The binder covered a patch of strands and loops on a fibronectin type III-like domain-containing protein, where aromatic side chains lay among charged ones and a stretch of backbone was open to hydrogen bonding. Every structure and outcome described here reflects a computed picture of the interface, and none was measured in a lab.

Target sequence: MYYKEGIFVGYRYYDTKNVEPLFPFGHGLSYTEFKYSNLKINPEKVKLGGTIKVNLEIENIGKYEGKEVIQLYIRDVESSLERPFKELKEFKKINLKPGEKKNVQFELKQDALSFYDPSQNGWVAEPGEFEILIGSSSEDIRLKGQFALVR

The starting design, a helical minibinder of 94 residues: DEEEKKRKALEFRNILIAEFYKSKNPDFKEFFERALKRFKKEFKIDEKDEKYKKLVKAFYQILEIYLSKSKKITYINFSDFKDKLVILFADFLD

The predicted pose of the binder on its target:
């Protein structure tokens, strides 16, 4: 017998047969809407071992105070069929009152620019072009940008 | 601190990725239980801890959703499943 109540906020899904609509993956519980805007990526070309700063704005455009888990994914634009489409590299939980807007910054260092290479059985960073994808979940991407990792 | 919690969650992501690539057997449940075993070992999880028991139960509830769609793990459903587990673990660490 499944536990019923707002425990979904506490990492348990509600109802044994209908979990997806009631399970808040990657979110706090929110009856509000968030607008993502003004993505800035600096620098757009970064050397191996360098750092990228990613800035964006999040606005609560709904009527209720709520939390959002902002997720940053990186995708290898020149990927082969053997590489992931995108990987979660950063995330940040924020709370916004109705109408409130905040700037959010992510800092991407060497480990965020590395991807698992099964042929080497390890993590590698290779020069190339990459996409930054930011959203409220892996299925809800709100902003896209690009950078290049250079030698 | 927030950086430590984030680092732990991303290390769990790394476990999930590594275990996914270890086997050519596409059984979703077998993959998850191998990954969970490694997670428990590397994070030195006390299995009697009630907070941990709730976390693992939530992981299994998520797994059940994916098993209802397919018993075989693929790159696409793994990627989505992995990210949901990582975010749930990060939230648990708060």
């Amino acid at each position: 017998m499944y536990y019923k109540e707002g425990i979904f906020v506490g990492y348990r899904y509600y109802d044994t047969k209908n979990v997806e609509p009631l399970f808040p993956f990657g979110h706090g519980l929110s009856y509000t809407e968030f607008k993502y805007s003004n993505l800035k990526i600096n620098p757009e070309k970064v050397k191996l071992g360098g750092t990228i700063k990613v800035n964006l704005e999040i606005e609560n455009i709904g009527k209720y105070e709520g939390k959002e888990v902002i997720q940053l994914y990186i995708r290898d634009v020149e990927s082969s069929l053997e590489r992931p489409f995108k990987e979660l590299k950063e995330f940040k939980k924020i709370n916004l009152k109705p109408g409130e807007k905040k700037n959010v910054q992510f800092e991407l260092k060497q480990d965020a620019l590395s991807f698992y290479d099964p042929s080497q059985n390890g993590w590698v960073a290779e020069p190339g072009e990459f996409e930054i994808l930011i959203g409220s979940s892996s299925e809800d991407i709100r902003l896209k940008g690009q950078f290049a990792l250079v030698r | 601190d927030e950086e430590e919690k984030k680092r732990k969650a991303l290390e769990f992501r790394n476990i999930l990725i590594a275990e996914f690539y270890k086997s050519k057997n596409p059984d979703f449940k077998e993959f998850f239980e191998r990954a969970l075993k490694r997670f428990k070992k590397e994070f030195k999880i006390d299995e009697k801890d009630e907070k941990y028991k709730k976390l693992v139960k939530a992981f299994y509830q998520i797994l059940e959703i994916y098993l209802s769609k397919s018993k075989k793990i693929t790159y696409i459903n793994f990627s989505d499943f992995k990210d949901k587990l990582v975010i749930l673990f990060a939230d648990f660490l708060d």

Helices 1 and 4 made most of the starting interface. Helix 1 ran from the target's Phe91, past the backbone of its Leu88, to its Trp123 and Tyr116. Helix 4 lay against the target's Val69, Gln71, Tyr73 and Phe91, and aspartates near the binder's end paired with target Lys93.

The first variant combined A58F in helix 3 with S79N in helix 4. Binder Ala58 had only grazed target Tyr11, and Ser79 had been equally loose against target Lys86. Predicted affinity rose, and both mutations were kept. The new asparagine rested on target Pro84 and hydrogen-bonded to the backbone of target Lys86, while the phenylalanine found no lasting partner. As the binder resettled, its Lys82, Asp83 and Lys84 engaged the target's Glu87, Leu88 backbone and Glu139, respectively. A better seat for helix 4 may explain the gain, though neither mutation was tested alone.

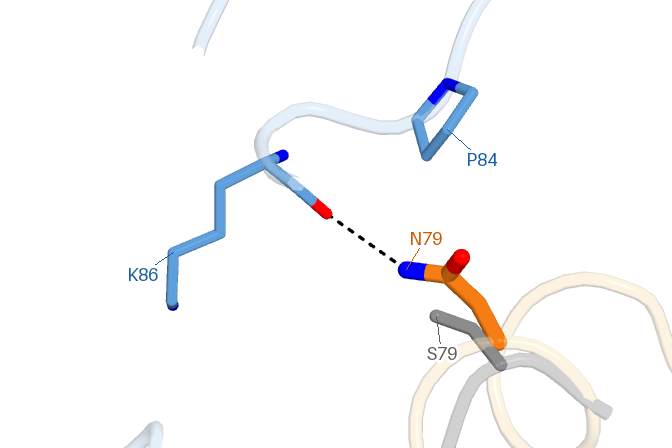
S79N beside target Pro84 and Lys86, with the old side chain in gray, the new one in orange and target residues in blue. The close-ups each come from a single predicted structure, whose polar contacts are dashed; only those that persist from model to model count as bonds in the text.

K54E and F58E placed glutamates in helix 3, where neither old residue had held onto the target. The variant ranked far lower than the best design so far. The glutamates made no stable contacts either, and the binder moved, losing the hold of its Lys82 on target Glu87 and the backbone hydrogen bond from its Asp83. Added negative charge or lost internal packing may have disturbed the helical bundle.

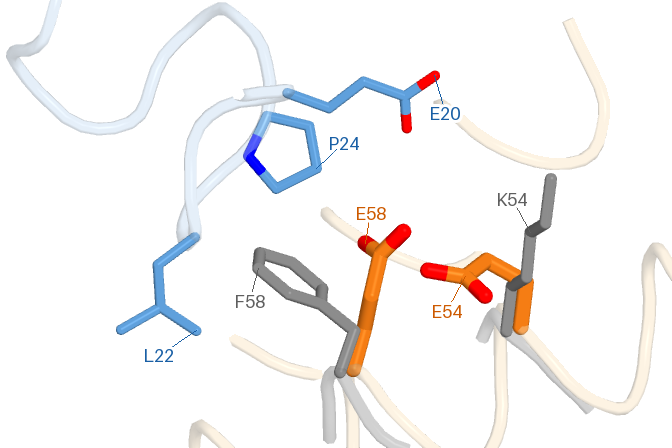
F58E and K54E, with target Glu20, Leu22 and Pro24.

In helix 1, R13S was paired with A18S. Binder Arg13 had lain against target Glu87 and hydrogen-bonded to the backbone of target Leu88, whereas the alanine had just brushed target Tyr116. Predicted affinity fell. Neither serine engaged the target, and the likeliest cost was the arginine's long reach to the backbone, although the two mutations were not separated.

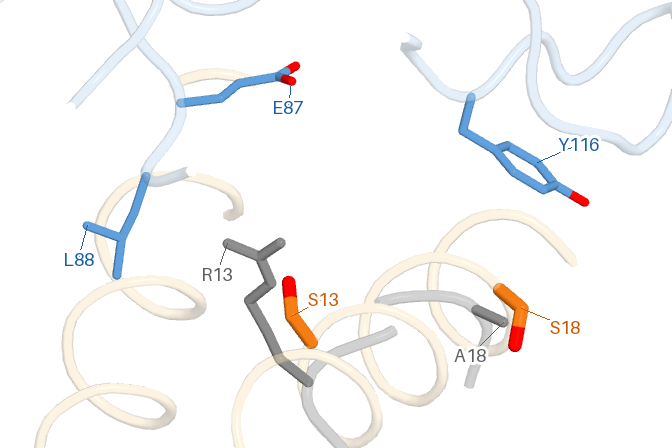
R13S and A18S, with target Glu87, Leu88 and Tyr116.

P26T replaced a binder loop proline that had no regular contact with the target. By the score, the result was inferior. The threonine also stayed clear of the target, but helix 4 gave up contacts with target Glu87 and Leu88. Proline restricts the backbone, so it may have helped set the angle between neighbouring helices.

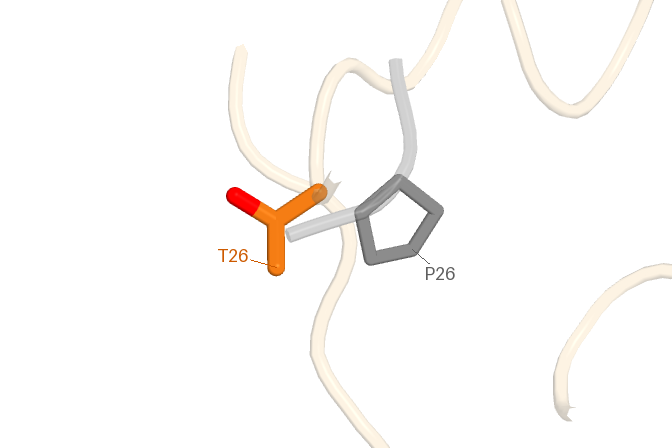
P26T in a binder loop, with no target residue near enough to be drawn.

Y21K put a lysine in helix 1 in place of a tyrosine that had rested on target Tyr116 and Pro118. Predicted affinity fell sharply. The lysine still reached target Tyr116 but not the proline, and the binder's Asn14 and Ile17 came away from target Trp123 and Tyr116, respectively. A flexible, charged chain was probably a poor substitute for a broad ring on this largely nonpolar patch.

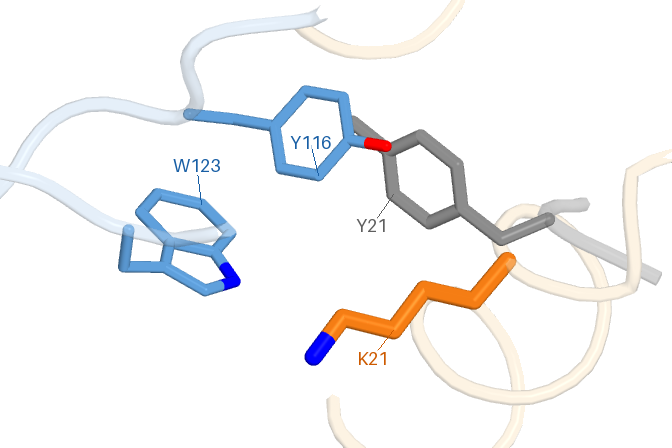
Y21K, with target Tyr116 and Trp123.

The next variant joined D49S, at a loop position without a target partner, to A90Y in helix 4, where the alanine had sat against target Phe91. It ranked higher and became the best design so far. Binder Tyr90 met the same phenylalanine with a much larger surface, while Ser49 remained off the interface. Contact between the aromatic rings was the more plausible source of the gain, but the loop mutation could have contributed.

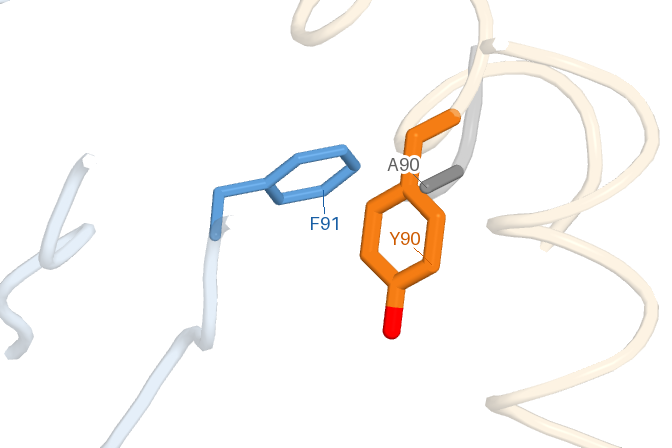
A90Y beside target Phe91.

R13N and F20V both shortened side chains in helix 1. The arginine had contacted target Glu87 and the Leu88 backbone, and the phenylalanine had lacked a steady partner. This pair proved inferior by the score. Binder Asn13 only skimmed target Leu88, and the salt bridge from binder Lys82 to target Glu87 disappeared. Like serine before it, asparagine seemed too short to replace arginine, even though it removed a positive charge from the vicinity of target Lys89.

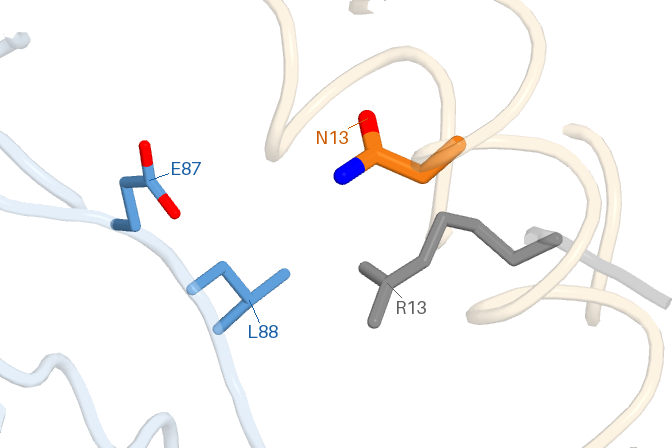
R13N, with target Glu87 and Leu88.

N79L and I87E altered helix 4. Binder Asn79 by then had no persistent contact, but Ile87 was nestled among the target's His27, Val69, Gln71 and Leu88. Predicted affinity dropped. The binder adopted a different placement, with the glutamate against target Phe25 and Val69 and the leucine unengaged. Burying a carboxylate where an isoleucine had fitted was probably unfavourable.

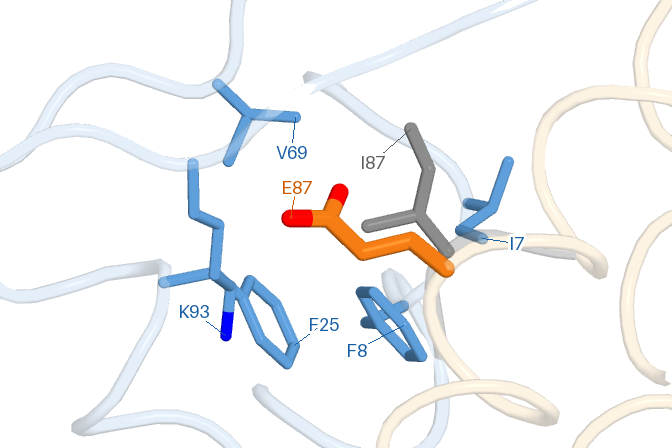
I87E, with target Ile7, Phe8, Phe25, Val69 and Lys93.

N14Q and L88Q introduced glutamines where the binder's Asn14 had leaned on target Trp123 and the binder's own Leu88 had lightly touched target Phe25. The variant ranked lower. Binder Gln14 kept the tryptophan contact, and Gln88 made only glancing contact with target Phe25 and Gly26. These small differences did not explain the result.

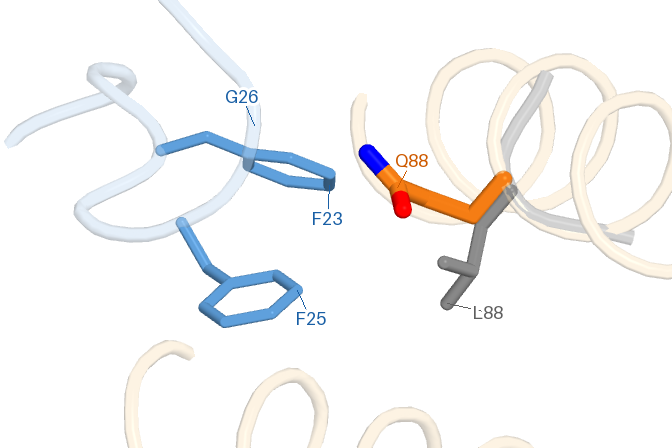
Binder L88Q, with target Phe23, Phe25 and Gly26.

V86F enlarged a helix 4 valine that had fitted against target Leu88 and Phe91. By the score, it was inferior to the best design so far. The phenylalanine reached the same residues, but the binder shifted and its Ile62 left target Phe25. The site may have had too little room for a ring.

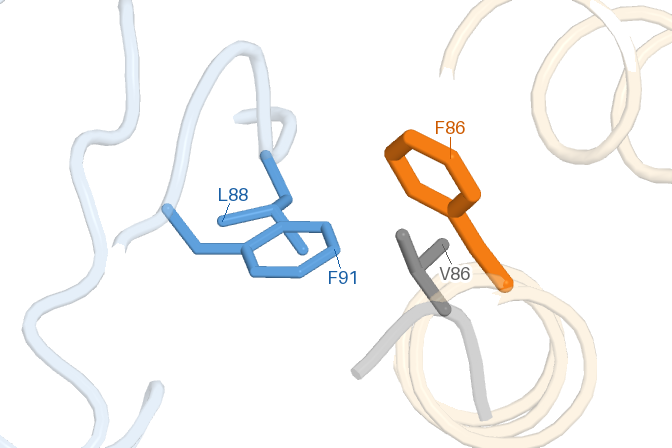
V86F beside target Leu88 and Phe91.

T74R changed a loop threonine with no settled contact, and its companion K82H removed a lysine that had formed a salt bridge with target Glu87. A large fall in predicted affinity followed. Neither new residue held onto the target. Histidine is shorter than lysine and mostly uncharged at neutral pH, so the lost ion pair was a likely cause, though the added arginine may also have done harm.

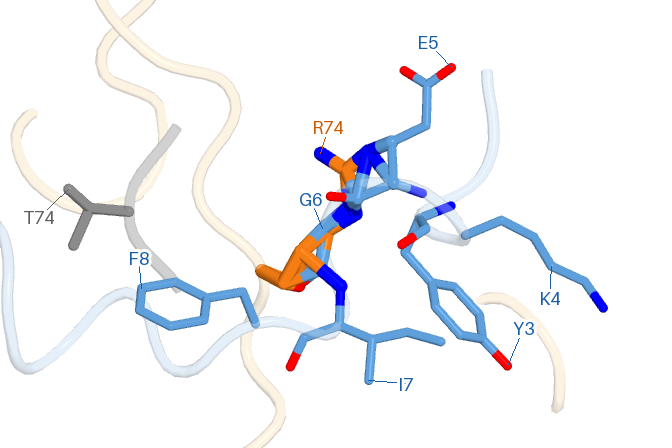
T74R, with the target stretch from Tyr3 to Phe8.

F81H and D83E came together in helix 4. Binder Phe81 had made no consistent target contact, while Asp83 had touched target Leu88 and hydrogen-bonded to its backbone. The pair ranked lower. The glutamate preserved that bond and also reached target Tyr73 and Glu87, but binder Lys82 lost its salt bridge. The longer acid may have disrupted that pairing, or the histidine, still off the interface, may have weakened the binder's own packing.

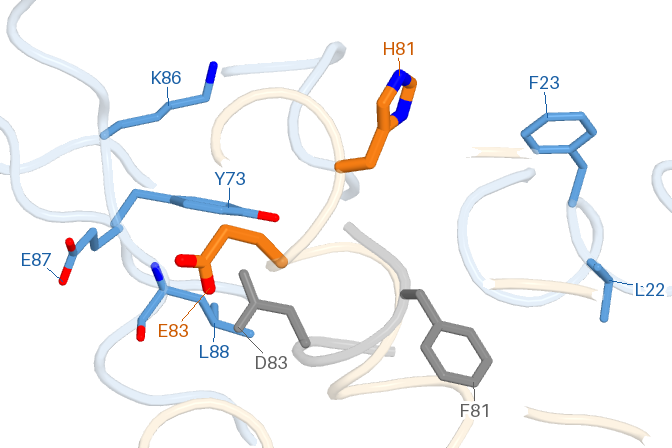
D83E and F81H, with target residues including Tyr73, Lys86, Glu87 and Leu88.

Y21P replaced the tyrosine lying on target Tyr116 and Pro118, and I76A trimmed a helix 4 residue with no firm target contact. The variant was far inferior by the score. Neither replacement engaged the target. Proline removed the ring and could also have distorted helix 1. Together with Y21K, this suggested that binder Tyr21 was an anchor, although I76A may have added to the loss.

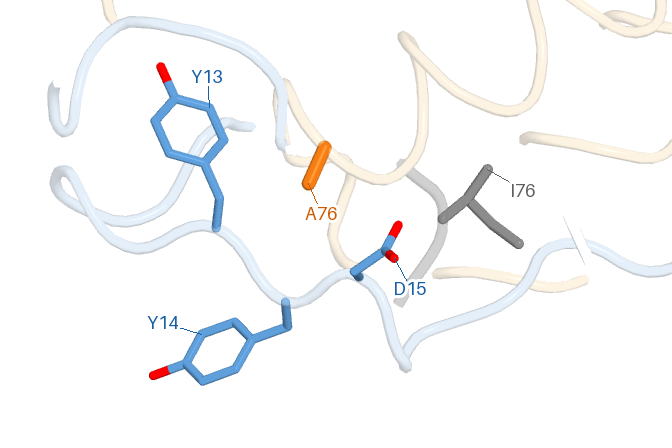
I76A, with target Tyr13, Tyr14 and Asp15.

A18E, made on its own, lengthened a helix 1 alanine that now rested against target Tyr116. Predicted affinity rose, and the mutation was carried forward. The glutamate lay along both Tyr116 and Trp123 of the target and hydrogen-bonded to the tryptophan. Its methylene groups probably covered more of the aromatic patch, while its carboxylate offered an acceptor for the indole NH.

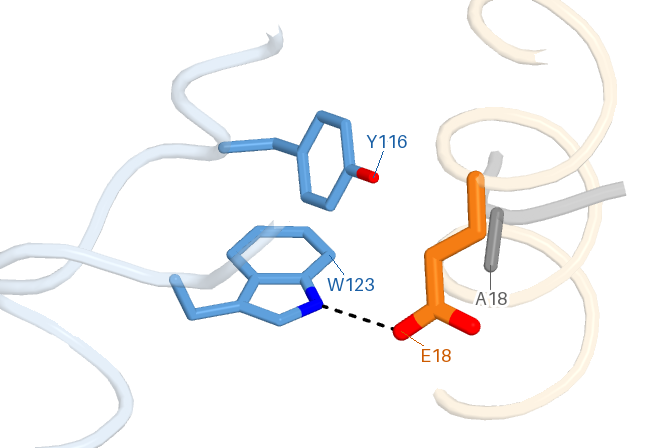
A18E beside target Tyr116 and Trp123.

Y75W and D83Y added bulk to helix 4, where the tyrosine had grazed target Arg83 and the aspartate had bonded to the backbone of target Leu88. This variant ranked below the best design so far. The tryptophan lay on target Arg83 and Phe85. Binder Tyr83 spread over target Tyr73, Glu87, Leu88 and Ser138, and its hydrogen bond went to the backbone of target Lys86. Meanwhile binder Glu18 lost its packing against target Trp123, so making room for the rings may have compromised helix 1.

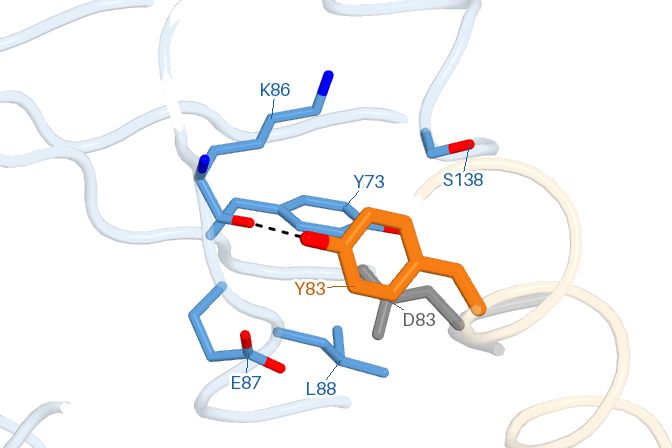
D83Y, with target Tyr73, Lys86, Glu87, Leu88 and Ser138.

E18I and D83S removed two binder acids, the first hydrogen-bonded to target Trp123 and the second to the backbone of target Leu88. Predicted affinity was essentially unchanged, and the mutations were not adopted. The isoleucine touched target Tyr116 and the serine target Tyr73, while the binder's Ala9 and Tyr90 picked up target Phe91 and Val69, respectively. New packing may have offset the lost hydrogen bonds, or one mutation may have masked the other.

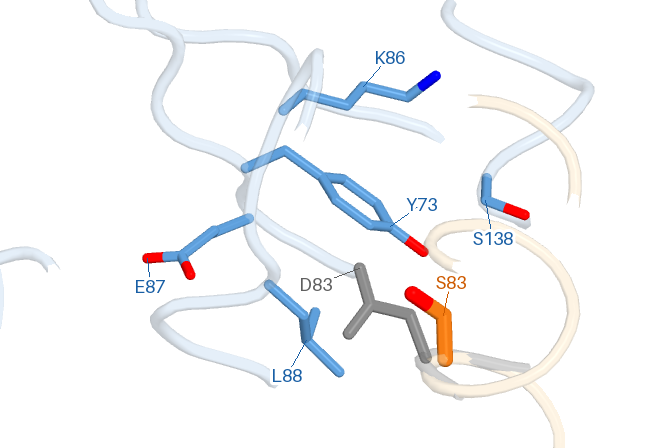
D83S, with target Tyr73, Lys86, Glu87, Leu88 and Ser138.

E64P and L67M lay in helix 3, where the glutamate had faintly touched target Phe8 and the leucine had had no stable partner. The variant ranked about level with the best design so far and was set aside. Neither new residue made lasting contact, which suggested that these positions contributed little to the interface.

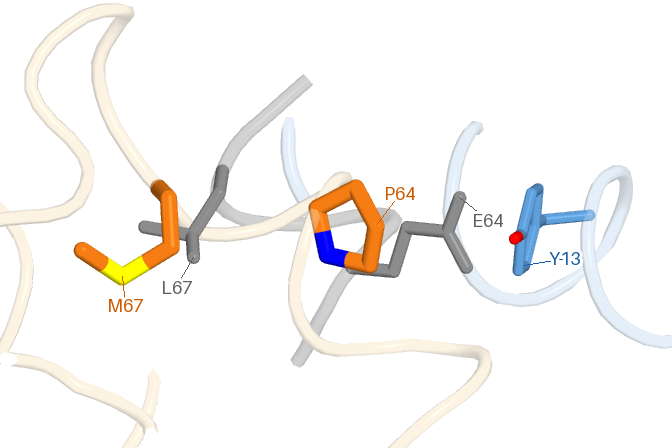
E64P and L67M, with target Tyr13.

The best design overall carried A18E, D49S, A58F, S79N and A90Y. It ranked far higher than the starting design, and its interface was predicted with confidence.

Its sequence: DEEEKKRKALEFRNILIEEFYKSKNPDFKEFFERALKRFKKEFKIDEKSEKYKKLVKFFYQILEIYLSKSKKITYINFNDFKDKLVILFYDFLD

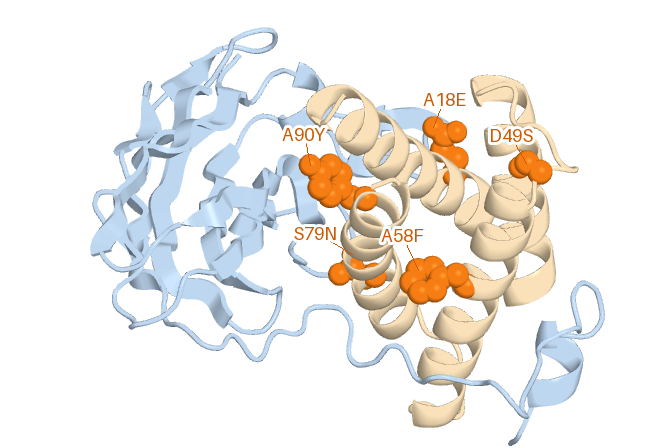
The whole final complex, with the target in pale blue, the binder in pale orange and side chains that differ from the start as orange spheres.

The predictions favoured a binder that covered the target's aromatic patches and held the strand containing its Glu87 and Leu88. On helix 1, that meant a ring at position 21 for target Tyr116 and Pro118, a nonpolar residue at 17, and a long arginine at 13 to reach the backbone of target Leu88. Position 18 benefited from extending beyond alanine toward target Tyr116 and Trp123, with glutamate the best-supported choice, although its hydrogen bond was not shown to be essential.

On helix 4, the favoured pattern was compact hydrophobic residues at 86 and 87, a tyrosine at 90 against target Phe91, and complementary charges: binder Lys82, Lys84 and Asp91 opposite target Glu87, Glu139 and Lys93. Position 83 appeared to suit a small polar residue such as aspartate or serine. Several of these preferences rested on paired mutations, and those at 17, 84 and 91 on modelled contacts alone. The predictions disfavoured losing the ring at 21, shortening 13 or 82, adding bulk at 83 or 86, and placing a charge at 87. They also argued against replacing binder Pro26 or making 54 and 58 acidic together, even though those positions had no steady hold on the target.